Scientist: The target is a VapC toxin family PIN domain ribonuclease: MIPINILLDTTILIDIFRGCRPAIDWLKSQSDKNIGISGFAVFEILQGSRNKEEMLSLQKKLEKFPVFWPTEDDCNRALATFANLYLSHGVEVIDVLIAYTTIGLDIPIVTLNEKHFKPISGLKTIIPYQ

The starting antibody Fv, numbered sequentially along each chain, is: VH: QVQLVQSGAEVKKPGESVKVSCKASGYTFTSYDIHWVRQAPGQGLEWMGWILISRDITQYNEKFKGRVTITADKSTSTAYMELSSLRSEDTAVYYCARVFPGSAYWGQGTTVTVSS VL: DIQMTQSPSSLSASVGDRVTITCKASQNIDDDLAWYQQKPGKAPKLLISSADILQSGVPSRFSGSGSGTDFTLTISSLQPEDFATYFCQQQYPLPGTFGQGTKVEIK

Predicted starting complex, target first:
């Protein structure tokens, strides 16, 4: 098991892949961190492709990151939280699954979408740039 | 099909400004970014700047130092590049492009001629 | 900024020849390199993305290779329609920097 310090969510990964200067500068400032991504973030990124060439290019970019999946226990906790918060807060299935993957690893998630994760207790979030 | 259609050729005098439009069709305009690239006669390609339309974030090549402004109009699916304080060395073909990992779609180009 | 050095700046070749164009980045860019073909009066056309991914509709005689700092575009058997200028581009991080181009002339 690779000891990782933070997970990046989809919003940060997209900015990095687009070469957005704040994202690149932030990534350079994290040279002492071991960075991972959720398998569900991989799904979200690949879902943005419209053809084989885009799919292959995104897959190449994602290969650089260790990928983490929730345990069965993480999934059960995600399901319970979804059932509890869906009607009151409109939480998204993918966001809850990413959240519990992250909670299960006991590390923070780096995101530009803190508000989507806010209702989920036990999740530590970091907003790296504007 | 993805298509970027640019405004027509322009002839300008030094000190004036030019605004080039880039009308996008065949995809969800707010889901992608638009880059602007120029090519002087007989020269290579030069990246000018970029806009991430969904968040209205822009980034410019420092070479242009505040002379370039990139905007987008979501209601018409049109991106714009304005270059001010024109000089003769700004004579070029200006391209818009939709760039994504693994793909790139280019407009037809807009010739801007700056002459005294 | 990342500098992209293309070589040669021009070449002459006969139909059927194998043509090799190289591009060198001033620092590691992993595989974030594209190859474009440009004919006079036309916008650049993407041939290869991510160093070695051939675009749909581009003939299989075109191929790309390399990673890190050294990249190669190969045309295995030059055809008359391949007379053009070829550019590499590093796209990430921004600003995206282009090589100066390689003009391929058919002898």
């Amino acid at each position: 098991m690779i000891p990782i310090n933070i997970l990046l969510d989809t919003t940060i990964l997209i900015d990095i892949f687009r070469g957005c200067r704040p994202a690149i500068d932030w990534l350079k400032s994290q040279s002492d961190k071991n960075i991972g991504i959720s398998g569900f973030a991989v799904f979200e990124i690949l879902q943005g492709s419209r053809n084989k060439e885009e799919m292959l290019s995104l897959q190449k970019k994602l290969e650089k990151f260790p990928v983490f999946w929730p345990t069965e226990d993480d999934c059960n906790r995600a399901l319970a939280t979804f059932a509890n918060l869906y009607l009151s807060h409109g939480v998204e299935v993918i966001d809850v699954l990413i959240a519990y993957t992250t909670i299960g690893l006991d590390i923070p998630i780096v995101t530009l979408n803190e508000k989507h994760f806010k209702p989920i207790s036990g999740l530590k979030t970091i907003i790296p740039y504007q | 099909q993805v298509q970027l259609v640019q405004s027509g050729a322009e002839v300008k005098k030094p000190g004036e400004s030019v605004k080039v439009s880039c009308k996008a069709s065949g995809y969800t305009f707010t889901s992608y970014d638009i880059h602007w690239v120029r090519q002087a006669p007989g020269q290579g390609l030069e990246w000018m700047g970029w806009i991430l339309i969904s968040r209205d974030i822009t980034q410019y090549n420092e070479k242009f130092k505040g002379r370039v402004t990139i905007t987008a109009d979501k209601s018409t699916s049109t991106a714009y590049m304005e270059l001010s304080s024109l000089r003769s060395e700004d004579t070029a073909v200006y391209y818009c492009a939709r760039v994504f990992p693994g793909s790139a779609y280019w407009g037809q180009g807009t010739t801007v001629t700056v002459s005294s | 900024d990342i500098q992209m050095t293309q070589s040669p700046s021009s070449l002459s070749a006969s139909v059927g020849d194998r043509v090799t164009i190289t591009c060198k980045a001033s620092q590691n860019i992993d595989d974030d390199l594209a190859w474009y073909q440009q004919k006079p009066g036309k916008a650049p056309k993407l041939l290869i993305s991510s160093a070695d991914i051939l675009q749909s509709g581009v003939p299989s005689r075109f191929s790309g290779s390399g990673s890190g700092t050294d990249f190669t575009l190969t045309i295995s058997s030059l055809q008359p329609e391949d007379f053009a200028t070829y550019f590499c581009q590093q796209q990430y991080p921004l600003p995206g920097t282009f090589g100066q181009g390689t003009k391929v002339e058919i002898k």

Colleague: All structures and outcomes here are computational predictions, not measurements.

Scientist: What happens with VH Tyr32Asn and VH Ser103Asn together?

Colleague: Predicted binding is reduced. In CDR-H3, Asn103 keeps the serine's hydrogen bond and packing with target Glu54. In CDR-H1, Asn32 grazes only target Arg18, where tyrosine also brushed Gly48 and Arg50. Elsewhere, VH Phe100 gains contact with target Ser49, while VL Tyr92 loses target Lys61. Neither substitution can be blamed individually, and the starting design remains the parent.

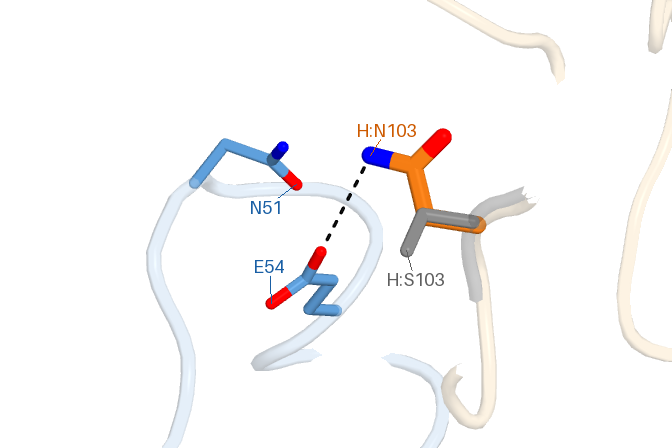
VH Ser103Asn near target Asn51 and Glu54, with the old side chain gray, the new one orange and target residues blue. Throughout, dashed lines are the polar contacts of just the one model drawn; only those that persist from model to model count as bonds in the text.

Scientist: And VL Asp31Ser, in CDR-L1?

Colleague: It is predicted to be tolerated, without benefit, so the parent stays. Aspartate forms a salt bridge with target Lys60, which serine hardly reaches. VL Asp52 also pairs with that lysine, perhaps making one bridge dispensable.

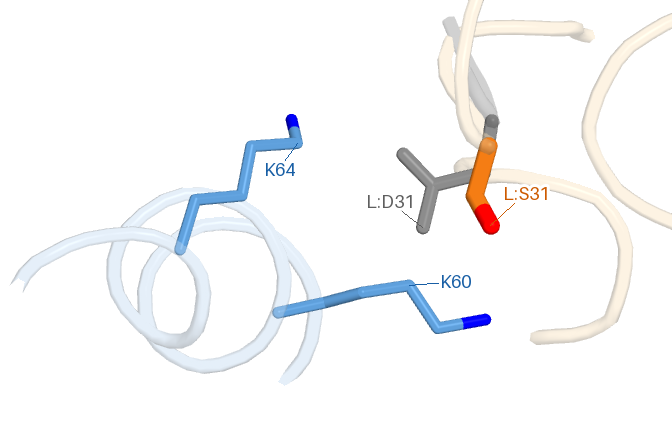
VL Asp31Ser with target Lys60 and Lys64.

Scientist: What about VH Ser103Leu?

Colleague: That is predicted to be severely damaging and is dropped. Serine hydrogen-bonds to target Glu54, whereas this candidate has no reliable bound arrangement. Leucine is bulkier and cannot donate a side-chain hydrogen bond, so it plausibly makes a poor neighbor for the carboxylate.

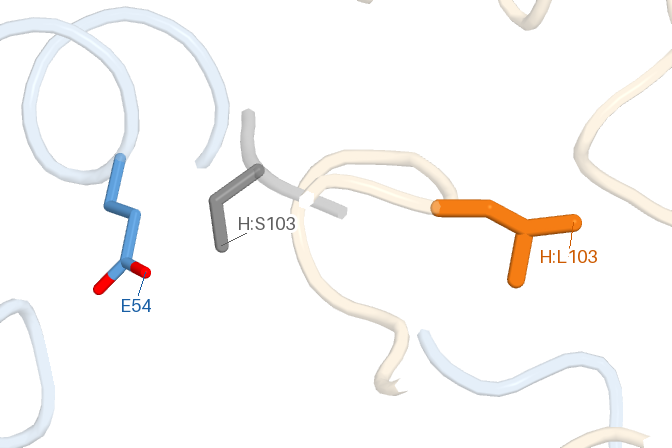
VH Ser103Leu overlaid on the parent's pose, with target Glu54.

Scientist: How does VL Ile53Leu fare?

Colleague: Predicted binding is reduced, so isoleucine stays. This CDR-L2 residue lies against target Glu53, Leu56, Ser57 and Lys60 on a helix. Leucine retains the last three but loses Glu53. The side chains are equal in size, which suggests that the position of the branch matters.

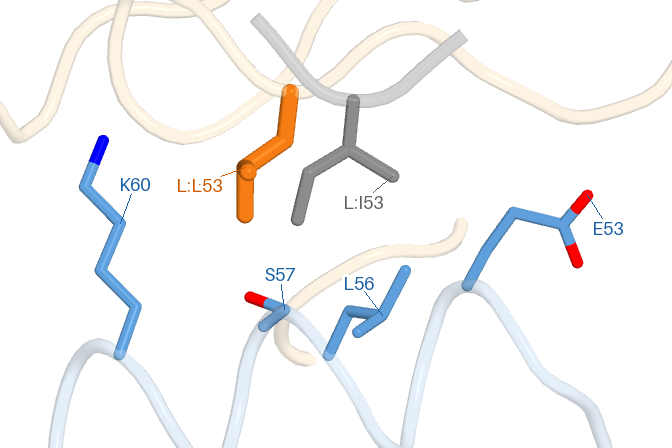
VL Ile53Leu with target Glu53, Leu56, Ser57 and Lys60.

Scientist: Suppose we combine VH Ser31Gln and VH Gln59Glu?

Colleague: The pair is predicted to be advantageous and becomes the parent. In CDR-H1, Gln31 keeps the backbone hydrogen bond to target Arg18, and its longer side chain adds one to target Arg50. In CDR-H2, Glu59 still rests against target Arg21 but trades a hydrogen bond to its backbone for a salt bridge. Both suit arginine partners, though their contributions cannot be separated here.

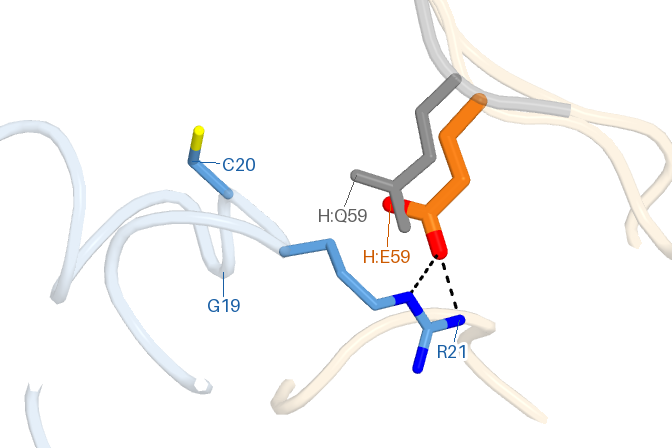
VH Gln59Glu with target Gly19, Cys20 and Arg21.

Scientist: What does VL Pro93Val do in CDR-L3?

Colleague: It improves predicted binding and is carried forward. Proline makes no consistent contact in the parent, whereas valine packs against target Arg21 and Ile24. Neighboring VL Leu94 gains a hydrogen bond between its backbone and that of target Gly19, so removing the ring may let the loop settle differently. The gain comes despite VH Glu59 losing its bridge and packing with Arg21, VH Gln31 losing its bond to target Arg18, and VH Arg55 approaching that like-charged Arg18.

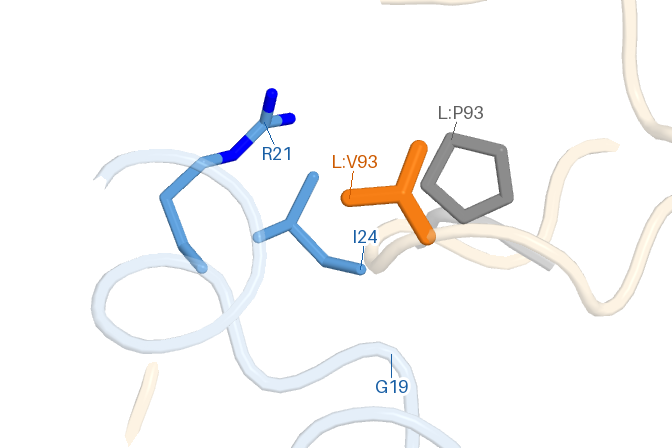
VL Pro93Val with target Gly19, Arg21 and Ile24.

Scientist: And VL Gly96Trp, in the same loop?

Colleague: Predicted binding is unchanged, and glycine stays. Neither residue touches the target consistently, so the large ring apparently finds nothing useful to pack against.

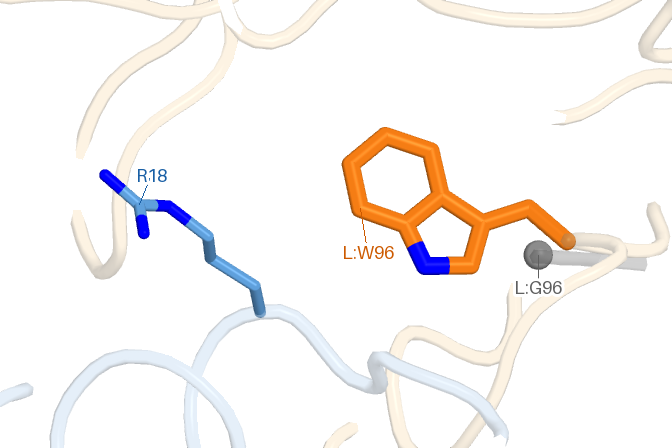
VL Gly96Trp with target Arg18.

Scientist: What comes of VL Ile53Pro?

Colleague: Predicted binding is sharply reduced, and the parent stands. Isoleucine's packing on target Glu53, Leu56, Ser57 and Lys60 shrinks to a glancing touch on Lys60. Proline has less reach and may also distort CDR-L2. A hydrogen bond from VH Gln31 to target Arg50 appears but does not compensate.

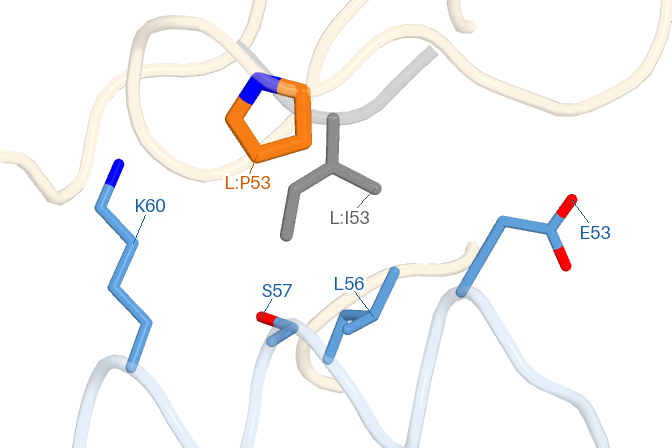
VL Ile53Pro with target Glu53, Leu56, Ser57 and Lys60.

Scientist: How about VL Asp52Arg with VL Pro95Tyr?

Colleague: Together they are predicted to be very damaging, and both are discarded. In the parent, Asp52 forms a salt bridge with target Lys60, and Pro95 just brushes target Arg21. The candidate cannot be placed on the target with confidence. Arginine could repel the lysine, or tyrosine could reshape CDR-L3, and this result cannot distinguish the two.

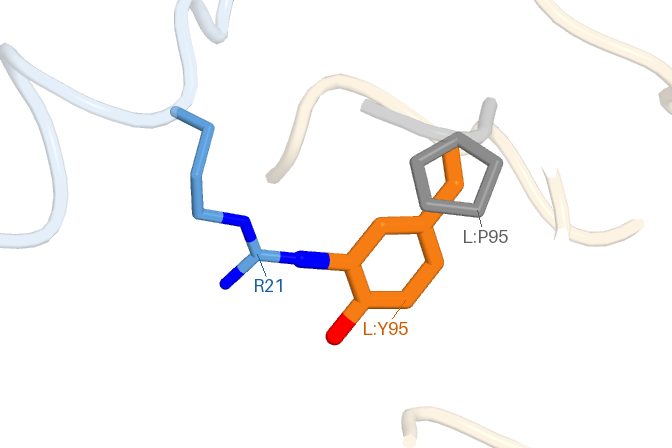
VL Pro95Tyr with target Arg21.

Scientist: What is the outcome for VL Val93Phe?

Colleague: It is predicted to be damaging, so valine remains. Phenylalanine keeps the packing on target Arg21 and Ile24 and adds Gly19. The contacts do not explain the loss, though a large aromatic ring may fit awkwardly.

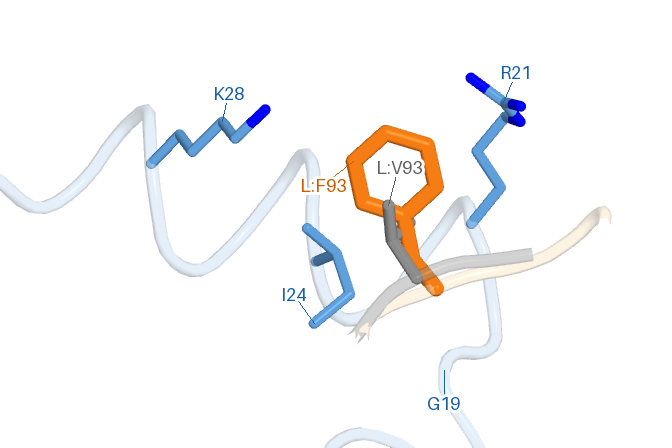
VL Val93Phe with target Gly19, Arg21, Ile24 and Lys28.

Scientist: And VL Val93Ile?

Colleague: That one is predicted to be tolerated but does not displace the parent. Isoleucine meets target Arg21 and Ile24 just as valine does. Both branch at the beta carbon, and that shape may suit this patch.

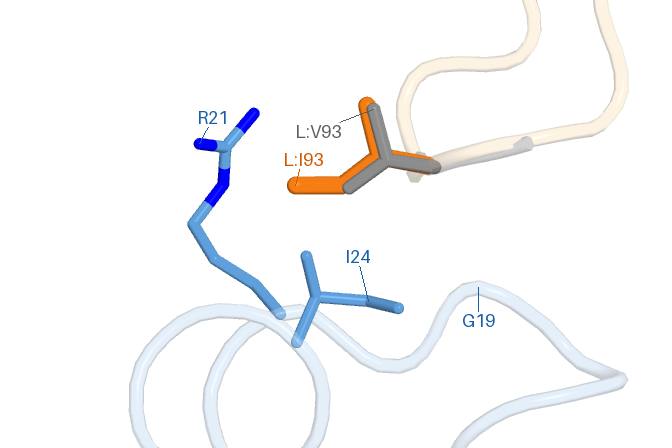
VL Val93Ile with target Gly19, Arg21 and Ile24.

Scientist: What about VH Tyr32Leu?

Colleague: Predicted binding is essentially unchanged, so tyrosine is retained. It only skims target Gly48 and Arg50, and leucine makes no lasting contact. Meanwhile, VH Tyr27 picks up target Arg50, and VH Trp50 picks up target Arg18. The ring at VH position 32 seems dispensable here.

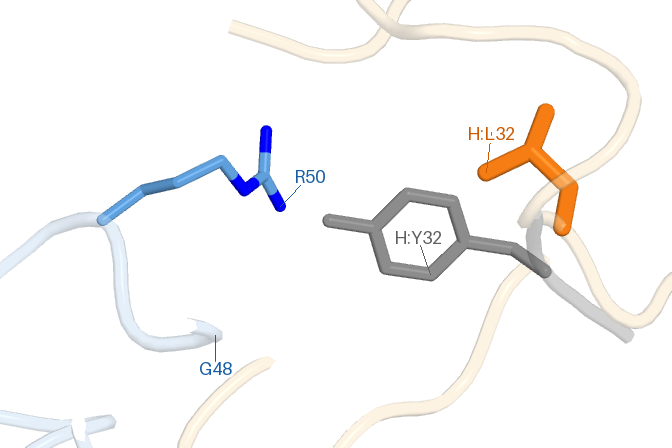
VH Tyr32Leu with target Gly48 and Arg50.

Scientist: What if VH Glu59Gln and VL Val93Pro restore those starting residues?

Colleague: Predicted binding is greatly reduced, so the parent keeps glutamate and valine. Gln59 packs on target Arg21, which Glu59 hardly touches, while Pro93 holds target Ile24 but loses Arg21. VH Gln31 and VL Tyr92 gain contacts with target Arg18, and Tyr92 also with Phe17. However, VH Leu52 leaves Arg18 and VL Asp31 stops packing on target Lys60. The loss fits valine's earlier benefit, although glutamate may contribute too.

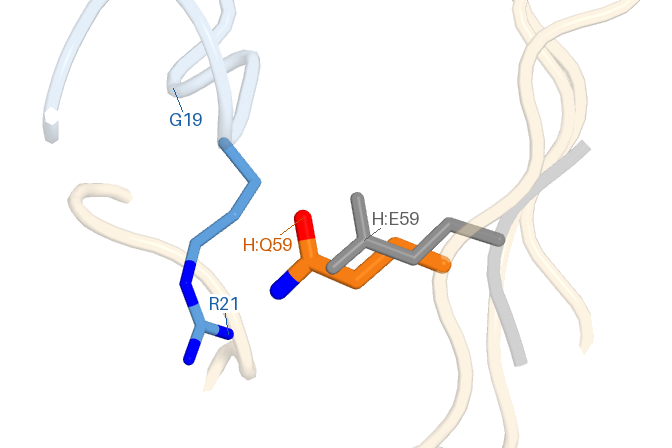
VH Glu59Gln with target Gly19 and Arg21.

Scientist: How does VL Leu94Gln turn out?

Colleague: It is predicted to be advantageous and becomes the parent. This CDR-L3 position keeps its backbone hydrogen bonds to target Gly19 and Arg21. Leucine's packing on Gly19 gives way to a hydrogen bond from glutamine to the backbone of target Arg18, and VH Trp50 gains packing on that arginine. An amide probably suits the exposed backbone here better than a hydrocarbon does.

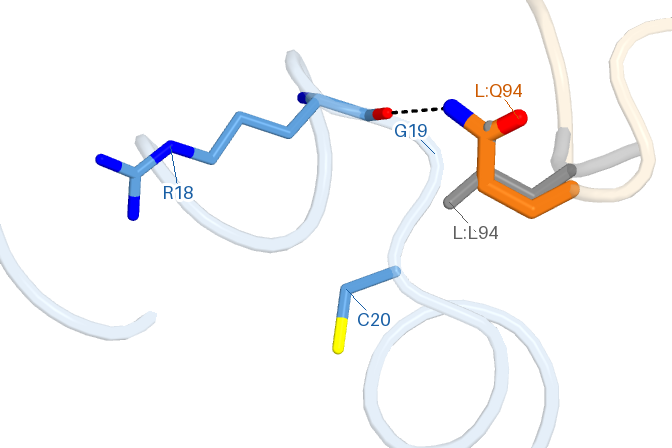
VL Leu94Gln with target Arg18, Gly19 and Cys20.

Scientist: Which design is best overall?

Colleague: That last candidate, carrying VH Ser31Gln, VH Gln59Glu, VL Pro93Val and VL Leu94Gln. Predicted binding is greatly improved over the start, and the interface is modelled with confidence.

Its sequence is: VH: QVQLVQSGAEVKKPGESVKVSCKASGYTFTQYDIHWVRQAPGQGLEWMGWILISRDITEYNEKFKGRVTITADKSTSTAYMELSSLRSEDTAVYYCARVFPGSAYWGQGTTVTVSS VL: DIQMTQSPSSLSASVGDRVTITCKASQNIDDDLAWYQQKPGKAPKLLISSADILQSGVPSRFSGSGSGTDFTLTISSLQPEDFATYFCQQQYVQPGTFGQGTKVEIK

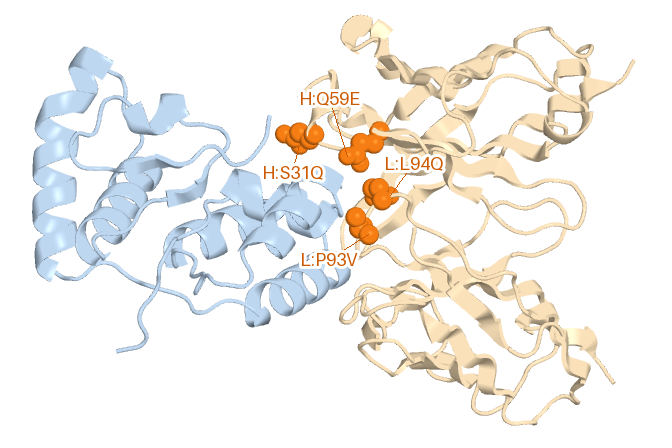
The final complex, with the target pale blue, the binder pale orange and side chains differing from the start as orange spheres.

Scientist: So what does this target want from a binder?

Colleague: The predictions favor complementing two regions. Around target Arg18 to Ile24, they favor valine or isoleucine at VL 93 for packing and glutamine at VL 94 for bonding to the target backbone. VH Trp50 and Leu52 pack on Arg18, and VH Asp33 pairs with its charge. VH Gln31 reaches target Arg50, though its individual value, like that of VH Glu59, is unresolved.

Along the helix from target Glu53 to Lys64, they favor isoleucine at VL 53 and a small hydrogen-bond donor at VH 103, facing Glu54. VH Arg98 also pairs with Glu54, while VH Phe100 and Pro101 cover target Leu58. VL aspartates 30, 31, 32 and 52 meet the target's lysines, although Asp31 seems replaceable.

The predictions argue against leucine at VH 103, leucine or proline at VL 53, phenylalanine or proline at VL 93, and combining VL Asp52Arg with VL Pro95Tyr.